Mutating a nanobody against a bacterial cystathionine beta-lyase

The site on this bacterial cystathionine beta-lyase posed a problem of mixed chemistry. Its helices and loops set hydrocarbon and aromatic side chains among amides, acids and lysines, so a binder had to cover greasy surface without stranding the polar groups beside it. All structures and binding outcomes below came from computation, and none was measured.

Target sequence, possibly a single domain of the enzyme: MNVLSMHALIGAYSSDGRVWMEELKKVLESNINLVYSFFQNEVQGVSLRKPEGTYVVVPNFENWCKVHGRTFDELLRSGVEVGVLWRDGRQFHIPYGIRLALGLPTQKLEEVLHRLKQYVL

Starting nanobody: EVQLVESGGGLVQPGGSLRLSCTASGMTSSTNVMGWYRQAPGNQRELAATISTLGFTNYADSVKGRFTISRDKNTVYLQMNSLKPEDTAVYYCHLKLVSYFRPDEDYWGQGTQVTVSS

A model of the two together, with the target as the first chain:
């Protein structure tokens, strides 16, 4: 099982820290819902399983690469070239996986998903 | 509780236009896909058009170029132009709530009759 652990450990040390953590969770939950909807409804050939209890999303592009005749390295580069912050999943032992950044304002994530749809996928 | 309020529809001559609207309220998640499915007598319910929270659209081949779906927050509109008798159906507003931590939820409107006949 190649499951990525959450790369950020969120610590709550006080009541102010708990409030900050709850707001961060709301943003992360909104962002992950957008990503799930995007790969579920708007892109063909990408698999994405709902990881249990994690805020890490690593869509798998193996079928996408095969259908479009593109290598994984070509896909990775194409996203970076249009300003998409995503990370090679091979670093986490997930071939054809790419980790998407979720710790950003929702409006910025929406821009990322639009760039991916228009220019990359 | 989730509510879908539909409006529009009616009787129109071939080549005419109609505009449907559907407003969703009471949702626990802002991420969703909304749109219309239609069902003609004797047929199965089929997709007509959908639009996501991100603004991505999907159309059935039979309506491409004639129907345009749009949204303003939680209200979606279906502009139906160049209507044909085969567009006659009950049009059901559909809301799919997408949630990472919960199963997706589907909600259906009561349906709006569209009749294209001379």

Residues were numbered sequentially along each chain, with no antibody numbering scheme. Every mutation was made in the nanobody, and each mutant was compared with its parent sequence, the best design up to that point.

1. For the binder carrying V33I, S52M and T53N, association with the target was predicted to be strongly disfavored relative to the parent sequence. No reliable pose emerged. In the parent, Val33 of CDR1 had rested against target Asn41 and Ser52 of CDR2 had hydrogen-bonded to target Glu42, while Thr53 had no steady partner. Methionine removed the serine hydroxyl and added bulk, a plausible liability, though the mutations could not be judged separately.

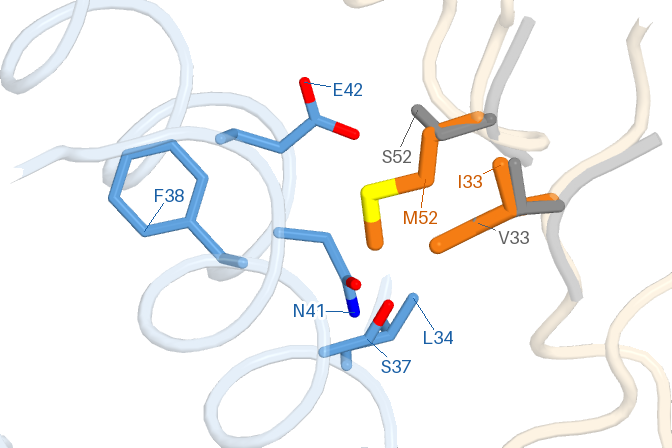
Binder mutations S52M and V33I are shown near target Leu34, Ser37, Phe38, Asn41 and Glu42, with old side chains gray, new ones orange and target residues blue. Each close-up shows one of several predicted models, with close polar atoms joined by dashes; a bond that most other predictions lack is treated as absent in the text.

2. Applied to this binder, V98I was predicted to be neutral for binding. Val98 in CDR3 had touched target Ser37, and the longer isoleucine also reached Tyr36. Binder Tyr100 gained a hydrogen bond to the backbone of target Arg49. There was evidently room for another carbon, but the added contacts brought no clear benefit, and the parent was kept.

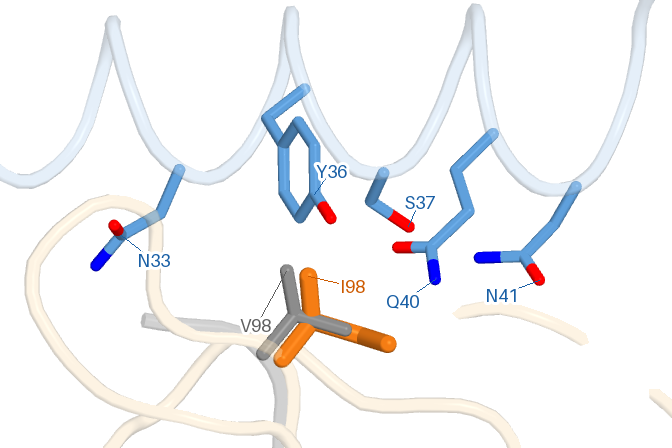
Binder V98I is shown with target Asn33, Tyr36, Ser37, Gln40 and Asn41.

3. Carrying F56L, F101L and D104N, the modelled complex appeared less stable than the parent's. Phe56 in CDR2 had lain against target Phe38, Glu42, His114 and Lys117. In CDR3, Phe101 had covered target Glu29, Ile32 and Tyr55, and Asp104 had formed a hydrogen bond to target Gln40 and a salt bridge to Lys50. The mutant, which shed both rings and the charge at once, could not be placed with confidence and was dropped.

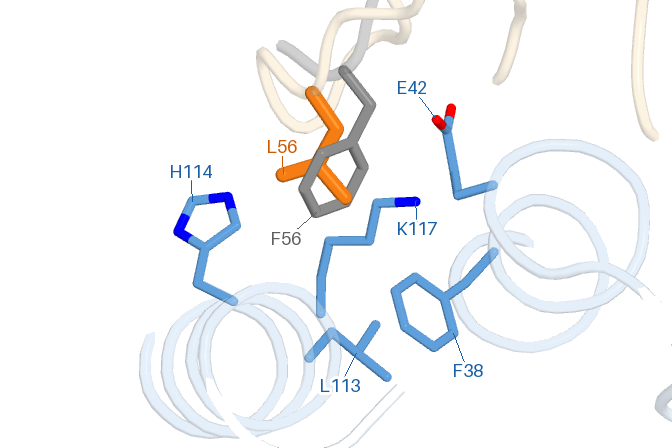
Binder F56L is shown with target Phe38, Glu42, Leu113, His114 and Lys117.

4. Next came L54F, Y100L and F101R, which badly hurt predicted binding and left no dependable pose. Leu54 in CDR2 had nestled among target Leu34, Phe38, Glu110 and Leu113, with its backbone hydrogen-bonded to His114. Binder Tyr100 had packed against target Ile32, Tyr36, Lys50 and Pro51, and had hydrogen-bonded to Asn33 through its backbone and to the Pro51 backbone through its side chain. Crowding at 54, loss of the phenol at 100 and a new charge at 101 were all possible causes.

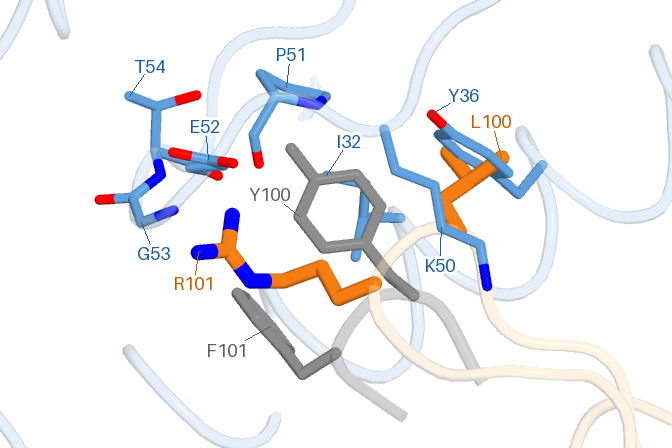
Binder Y100L and F101R, laid onto the parent's pose, are shown with target Ile32, Tyr36, Lys50, Pro51, Glu52, Gly53 and Thr54.

5. With L54V, F56Y and S99Y, the complex seemed far more loosely bound in the prediction, and its geometry was uncertain. Valine shortened the side chain that had reached target Leu34 and Leu113, while tyrosine at 56 added a hydroxyl to the ring beside target Phe38. Ser99 in CDR3, whose backbone had hydrogen-bonded to target Lys50, became much bulkier. Any of these might have spoiled the fit.

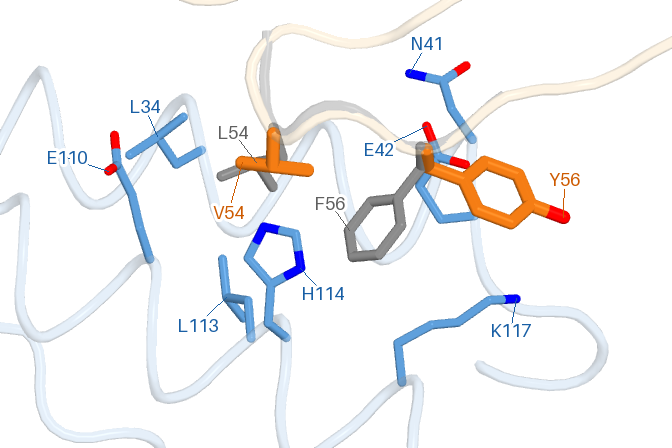
Binder F56Y and L54V, laid onto the parent's pose, are shown with target Leu34, Asn41, Glu42, Glu110, Leu113, His114 and Lys117.

6. For the binder carrying T31V, V98I and S99N, predicted association was on par with the parent sequence. Val31 in CDR1 met target Asn33 and Leu34 just as threonine had, and Ile98 again reached target Tyr36. Asn99 lost the backbone bond to target Lys50 and only grazed Asn33 and Tyr36. Binder Tyr100 gained packing on target Leu48 and hydrogen bonds to the Arg49 and Lys50 backbones, while binder Asp104 lost its salt bridge. Gains and losses may have cancelled, and the parent stood.

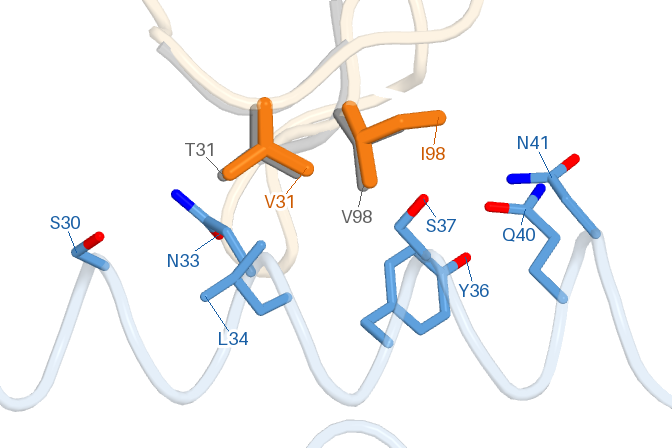
Binder V98I and T31V are shown with target Ser30, Asn33, Leu34, Tyr36, Ser37, Gln40 and Asn41.

7. Applied together, L54F, F56L and D104A were predicted to be highly detrimental to binding. The CDR2 mutations swapped the ring and the branched chain that had shared target Phe38, and alanine could bond with neither target Gln40 nor Lys50. No credible pose was found. The swap preserved overall hydrophobicity, which hinted that shape mattered here, although D104A confounded that reading.

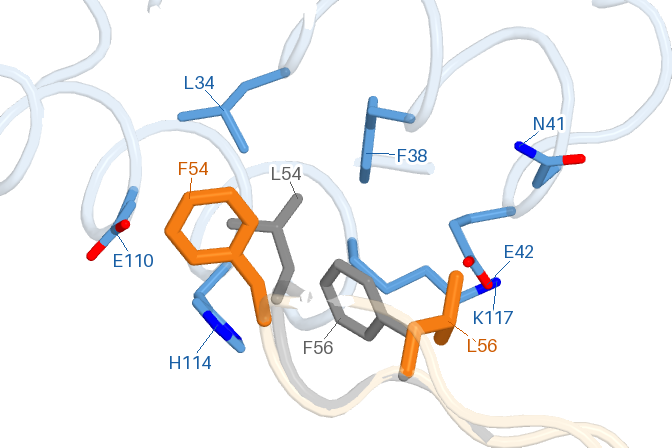
Binder L54F and F56L, laid onto the parent's pose, are shown with target Leu34, Phe38, Asn41, Glu42, Glu110, His114 and Lys117.

8. Carrying V98I, S99N and D104N, the computed complex appeared more stable than the parent's. Ile98 spanned target Tyr36 and Ser37, and Asn99 kept the backbone hydrogen bond to Lys50. Asn104 gave up the salt bridge to target Lys50 but still bonded to Gln40. An exposed ion pair often repays little of its desolvation cost, so a neutral amide may have sufficed. Comparison with mutant 6 pointed toward D104N without isolating it, since that mutant also carried T31V. All three mutations passed into the new parent sequence.

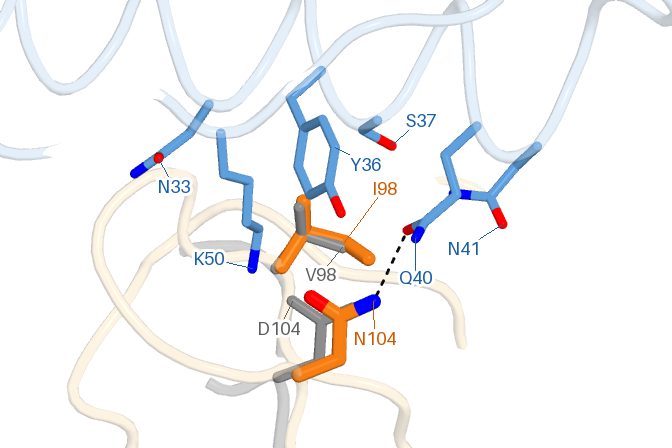
Binder V98I and D104N are shown with target Asn33, Tyr36, Ser37, Gln40, Asn41 and Lys50.

9. The next mutant combined S52N, F56W and R102L. It sharply weakened predicted binding and gave no trustworthy pose. In this parent, Ser52 had only brushed target Glu42, and Arg102 in CDR3 had bonded to target Lys50 through its backbone, which leucine could in principle also do. Tryptophan may have been too large for the space between target Phe38, His114 and Lys117, but it was not tested alone.

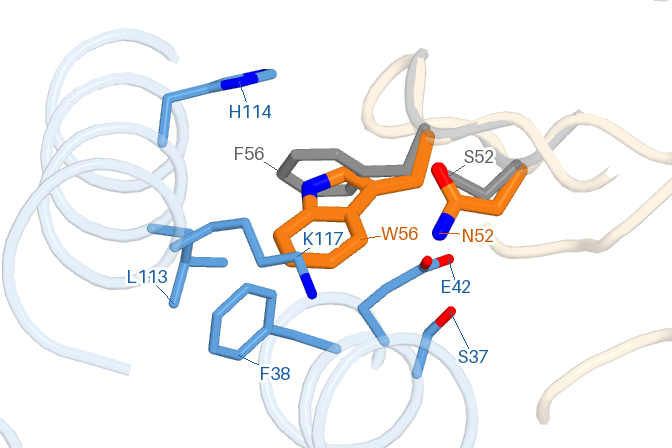
Binder F56W and S52N, laid onto the parent's pose, are shown with target Ser37, Phe38, Glu42, Leu113, His114 and Lys117.

10. With S30D, N58K and N104Q, the modelled complex seemed more tightly bound. Position 30 in CDR1 had no steady target contact before or after. Asn58 in CDR2 had also lacked one, but the longer lysine reached the backbone of target Asn41, where a carbonyl could accept a hydrogen bond from its amino group. Gln104 preserved the bond to target Gln40. The lysine offered the most visible explanation, though the credit belonged to the set, which was carried forward whole.

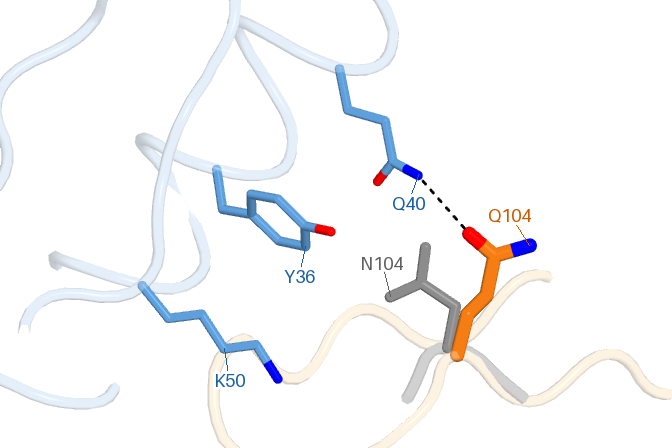
Binder N104Q is shown with target Tyr36, Gln40 and Lys50.

11. For the binder carrying F56L alone, predicted association was disfavored relative to the parent sequence. Leucine still touched target Phe38, Glu42 and Lys117 but no longer reached His114. Binder Leu54 picked up packing on that histidine and binder Ser52 bonded to target Glu42, yet these did not make up the loss. The broad, flat phenyl ring apparently filled this site better than a branched chain, and Phe56 stayed.

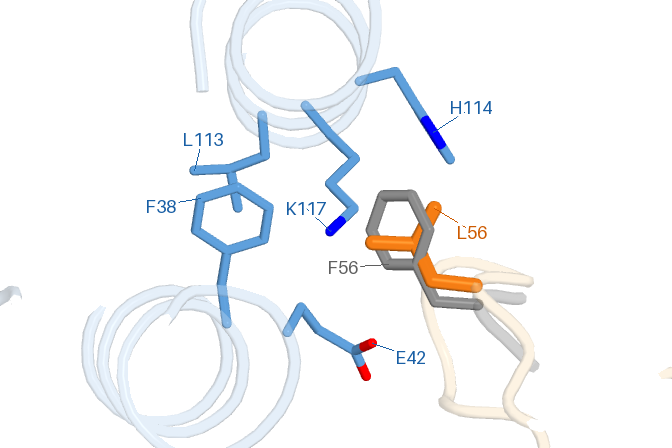
Binder F56L is shown with target Phe38, Glu42, Leu113, His114 and Lys117.

12. Applied to this binder, F56I, K58P and K96S were predicted to be severely detrimental. The parent had held target Asn41 from both CDR2 and CDR3, with Lys58 bonded to its backbone and Lys96 also hydrogen-bonded to it. The mutant removed both amino groups along with the ring at 56, and proline may have distorted the binder's backbone. Without a reliable pose, the causes could not be separated.

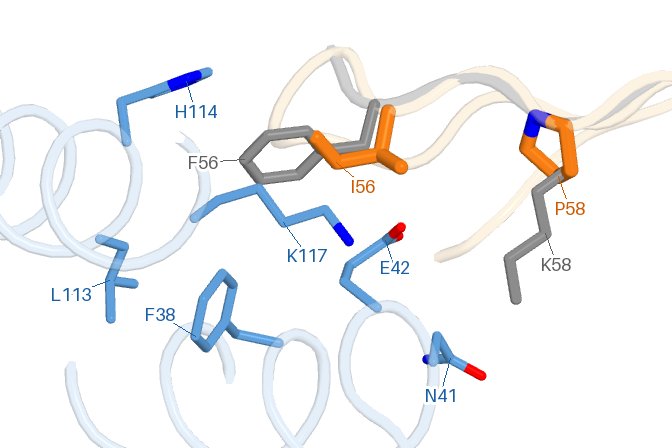
Binder F56I and K58P, laid onto the parent's pose, are shown with target Phe38, Asn41, Glu42, Leu113, His114 and Lys117.

13. Carrying V33T, F56L and I98L, the predicted complex appeared much less stable than the parent's and had no well-defined arrangement. Binder Val33 had lightly touched target Ser37 and Asn41, and binder Ile98 had packed on Tyr36 and Ser37. The drop exceeded that for F56L alone, suggesting a further cost from the polar group at 33, the shifted branch at 98, or both.

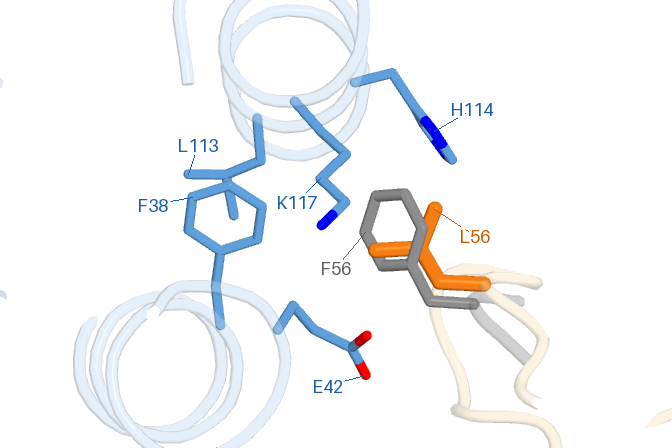
Binder F56L is shown with target Phe38, Glu42, Leu113, His114 and Lys117.

14. F101T came next, and it helped predicted binding. Phe101 had lain against target Ile32 and Tyr55, whereas threonine merely skimmed Lys50. Neighboring binder Tyr100 gained packing on target Glu29 but lost its packing on Lys50 and its bond to the Arg49 backbone. The contacts did not explain the improvement, though a smaller residue may have let CDR3 settle more comfortably. Thr101 joined the parent sequence.

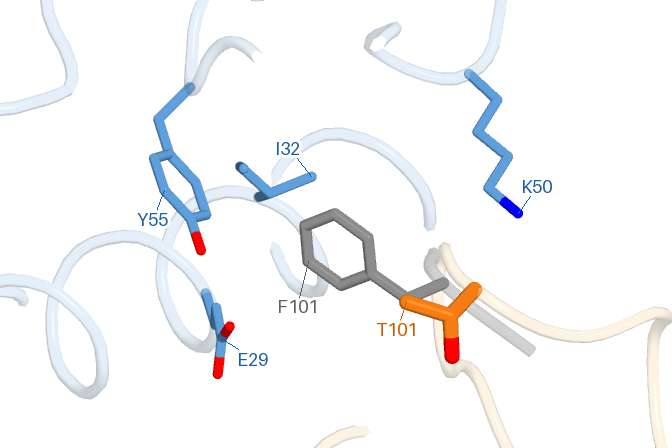
Binder F101T is shown with target Glu29, Ile32, Lys50 and Tyr55.

15. With N99L, the complex seemed more loosely bound in the model. Asparagine and leucine alike made only glancing contact with target Asn33, so the interface gave no clear reason. Serine and asparagine had both been tolerated here, and a compact polar residue may have better suited the loop's shape or its exposure to water. Asn99 was retained.

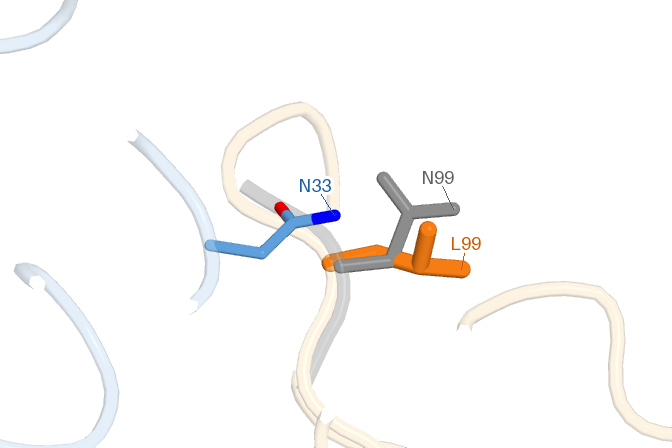
Binder N99L is shown with target Asn33.

16. For the binder carrying K58P, K96E and Y100N, predicted association was heavily disfavored relative to the parent sequence, and no convincing pose was obtained. Both lysines that had bonded to target Asn41 were gone, one replaced by the opposite charge. Asparagine at 100 was probably too small to cover target Glu29, Ile32, Tyr36 and Pro51 as tyrosine had. The share of each loss remained unknown.

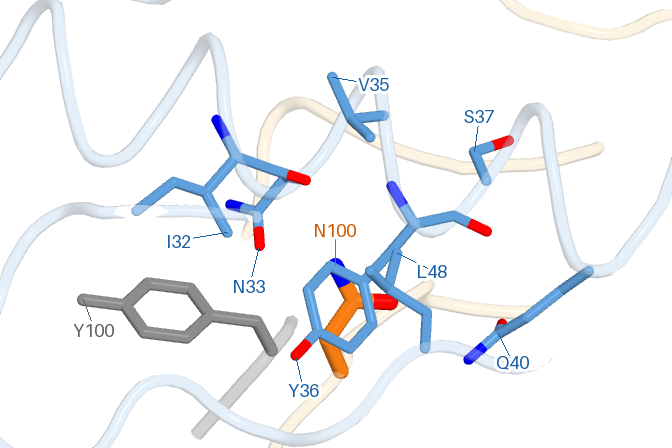
Binder Y100N, laid onto the parent's pose, is shown with target Ile32, Asn33, Val35, Tyr36, Ser37, Gln40 and Leu48.

17. Applied to this binder, S29V, D30G and S52L were predicted to be very detrimental, again leaving the pose unresolved. Valine lacked the hydroxyl with which Ser29 in CDR1 had bonded to target Asn33. Binder Asp30 had no steady partner, although glycine could have loosened the loop. Leucine put bulk where Ser52 had just reached target Glu42. Every enlargement at 52 had fared badly, always alongside other mutations, so a shortage of room was only an inference.

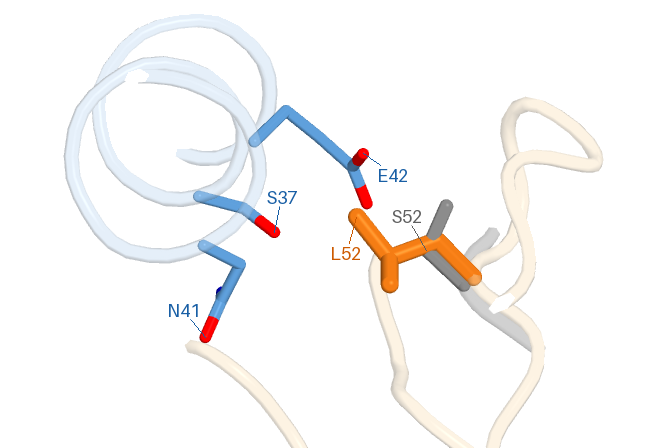
Binder S52L is shown with target Ser37, Asn41 and Glu42.

The best design was mutant 14, which differed from the start by S30D, N58K, V98I, S99N, F101T and D104Q. It was predicted to bind far better than the starting nanobody, with moderate confidence in the modelled interface.

Final nanobody: EVQLVESGGGLVQPGGSLRLSCTASGMTSDTNVMGWYRQAPGNQRELAATISTLGFTKYADSVKGRFTISRDKNTVYLQMNSLKPEDTAVYYCHLKLINYTRPQEDYWGQGTQVTVSS

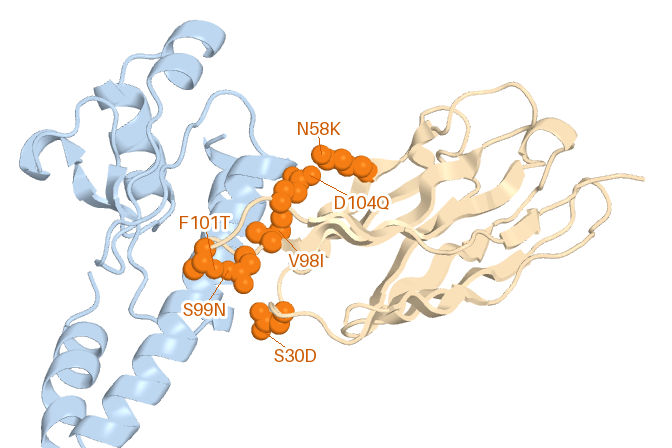
The whole final complex is shown with the target pale blue, the binder pale orange and the side chains that differ from the start as orange spheres.

The predictions favored a binder with hydrophobic anchors in both CDR2 and CDR3. In CDR2, Leu54 lay among target Leu34, Phe38, Glu110 and Leu113, and Phe56 covered target Phe38, Glu42, His114 and Lys117. In CDR3, Tyr100 spread across target Glu29, Ile32, Tyr36 and Pro51, with Ile98, or about equally valine, beside target Ser37. The preference for phenylalanine over leucine at 56 was tested directly, while the case for Leu54 and Tyr100 rested on their contacts and on combined mutants.

Around these anchors, the favored design supplied hydrogen bonds from Lys58 and Lys96 to target Asn41 and from Ser29 to target Asn33, with binder Thr31 and Thr53 resting on target Leu34. The models preferred threonine to phenylalanine at binder position 101 and asparagine to leucine at 99. A neutral amide served at 104, although its bond to target Gln40 was not among the final design's steady contacts, and the salt bridge to target Lys50 appeared dispensable. The predictions argued against reshaping the anchors at 54, 56 and 100 and, more tentatively, against enlarging Ser52 or removing the lysines that held target Asn41.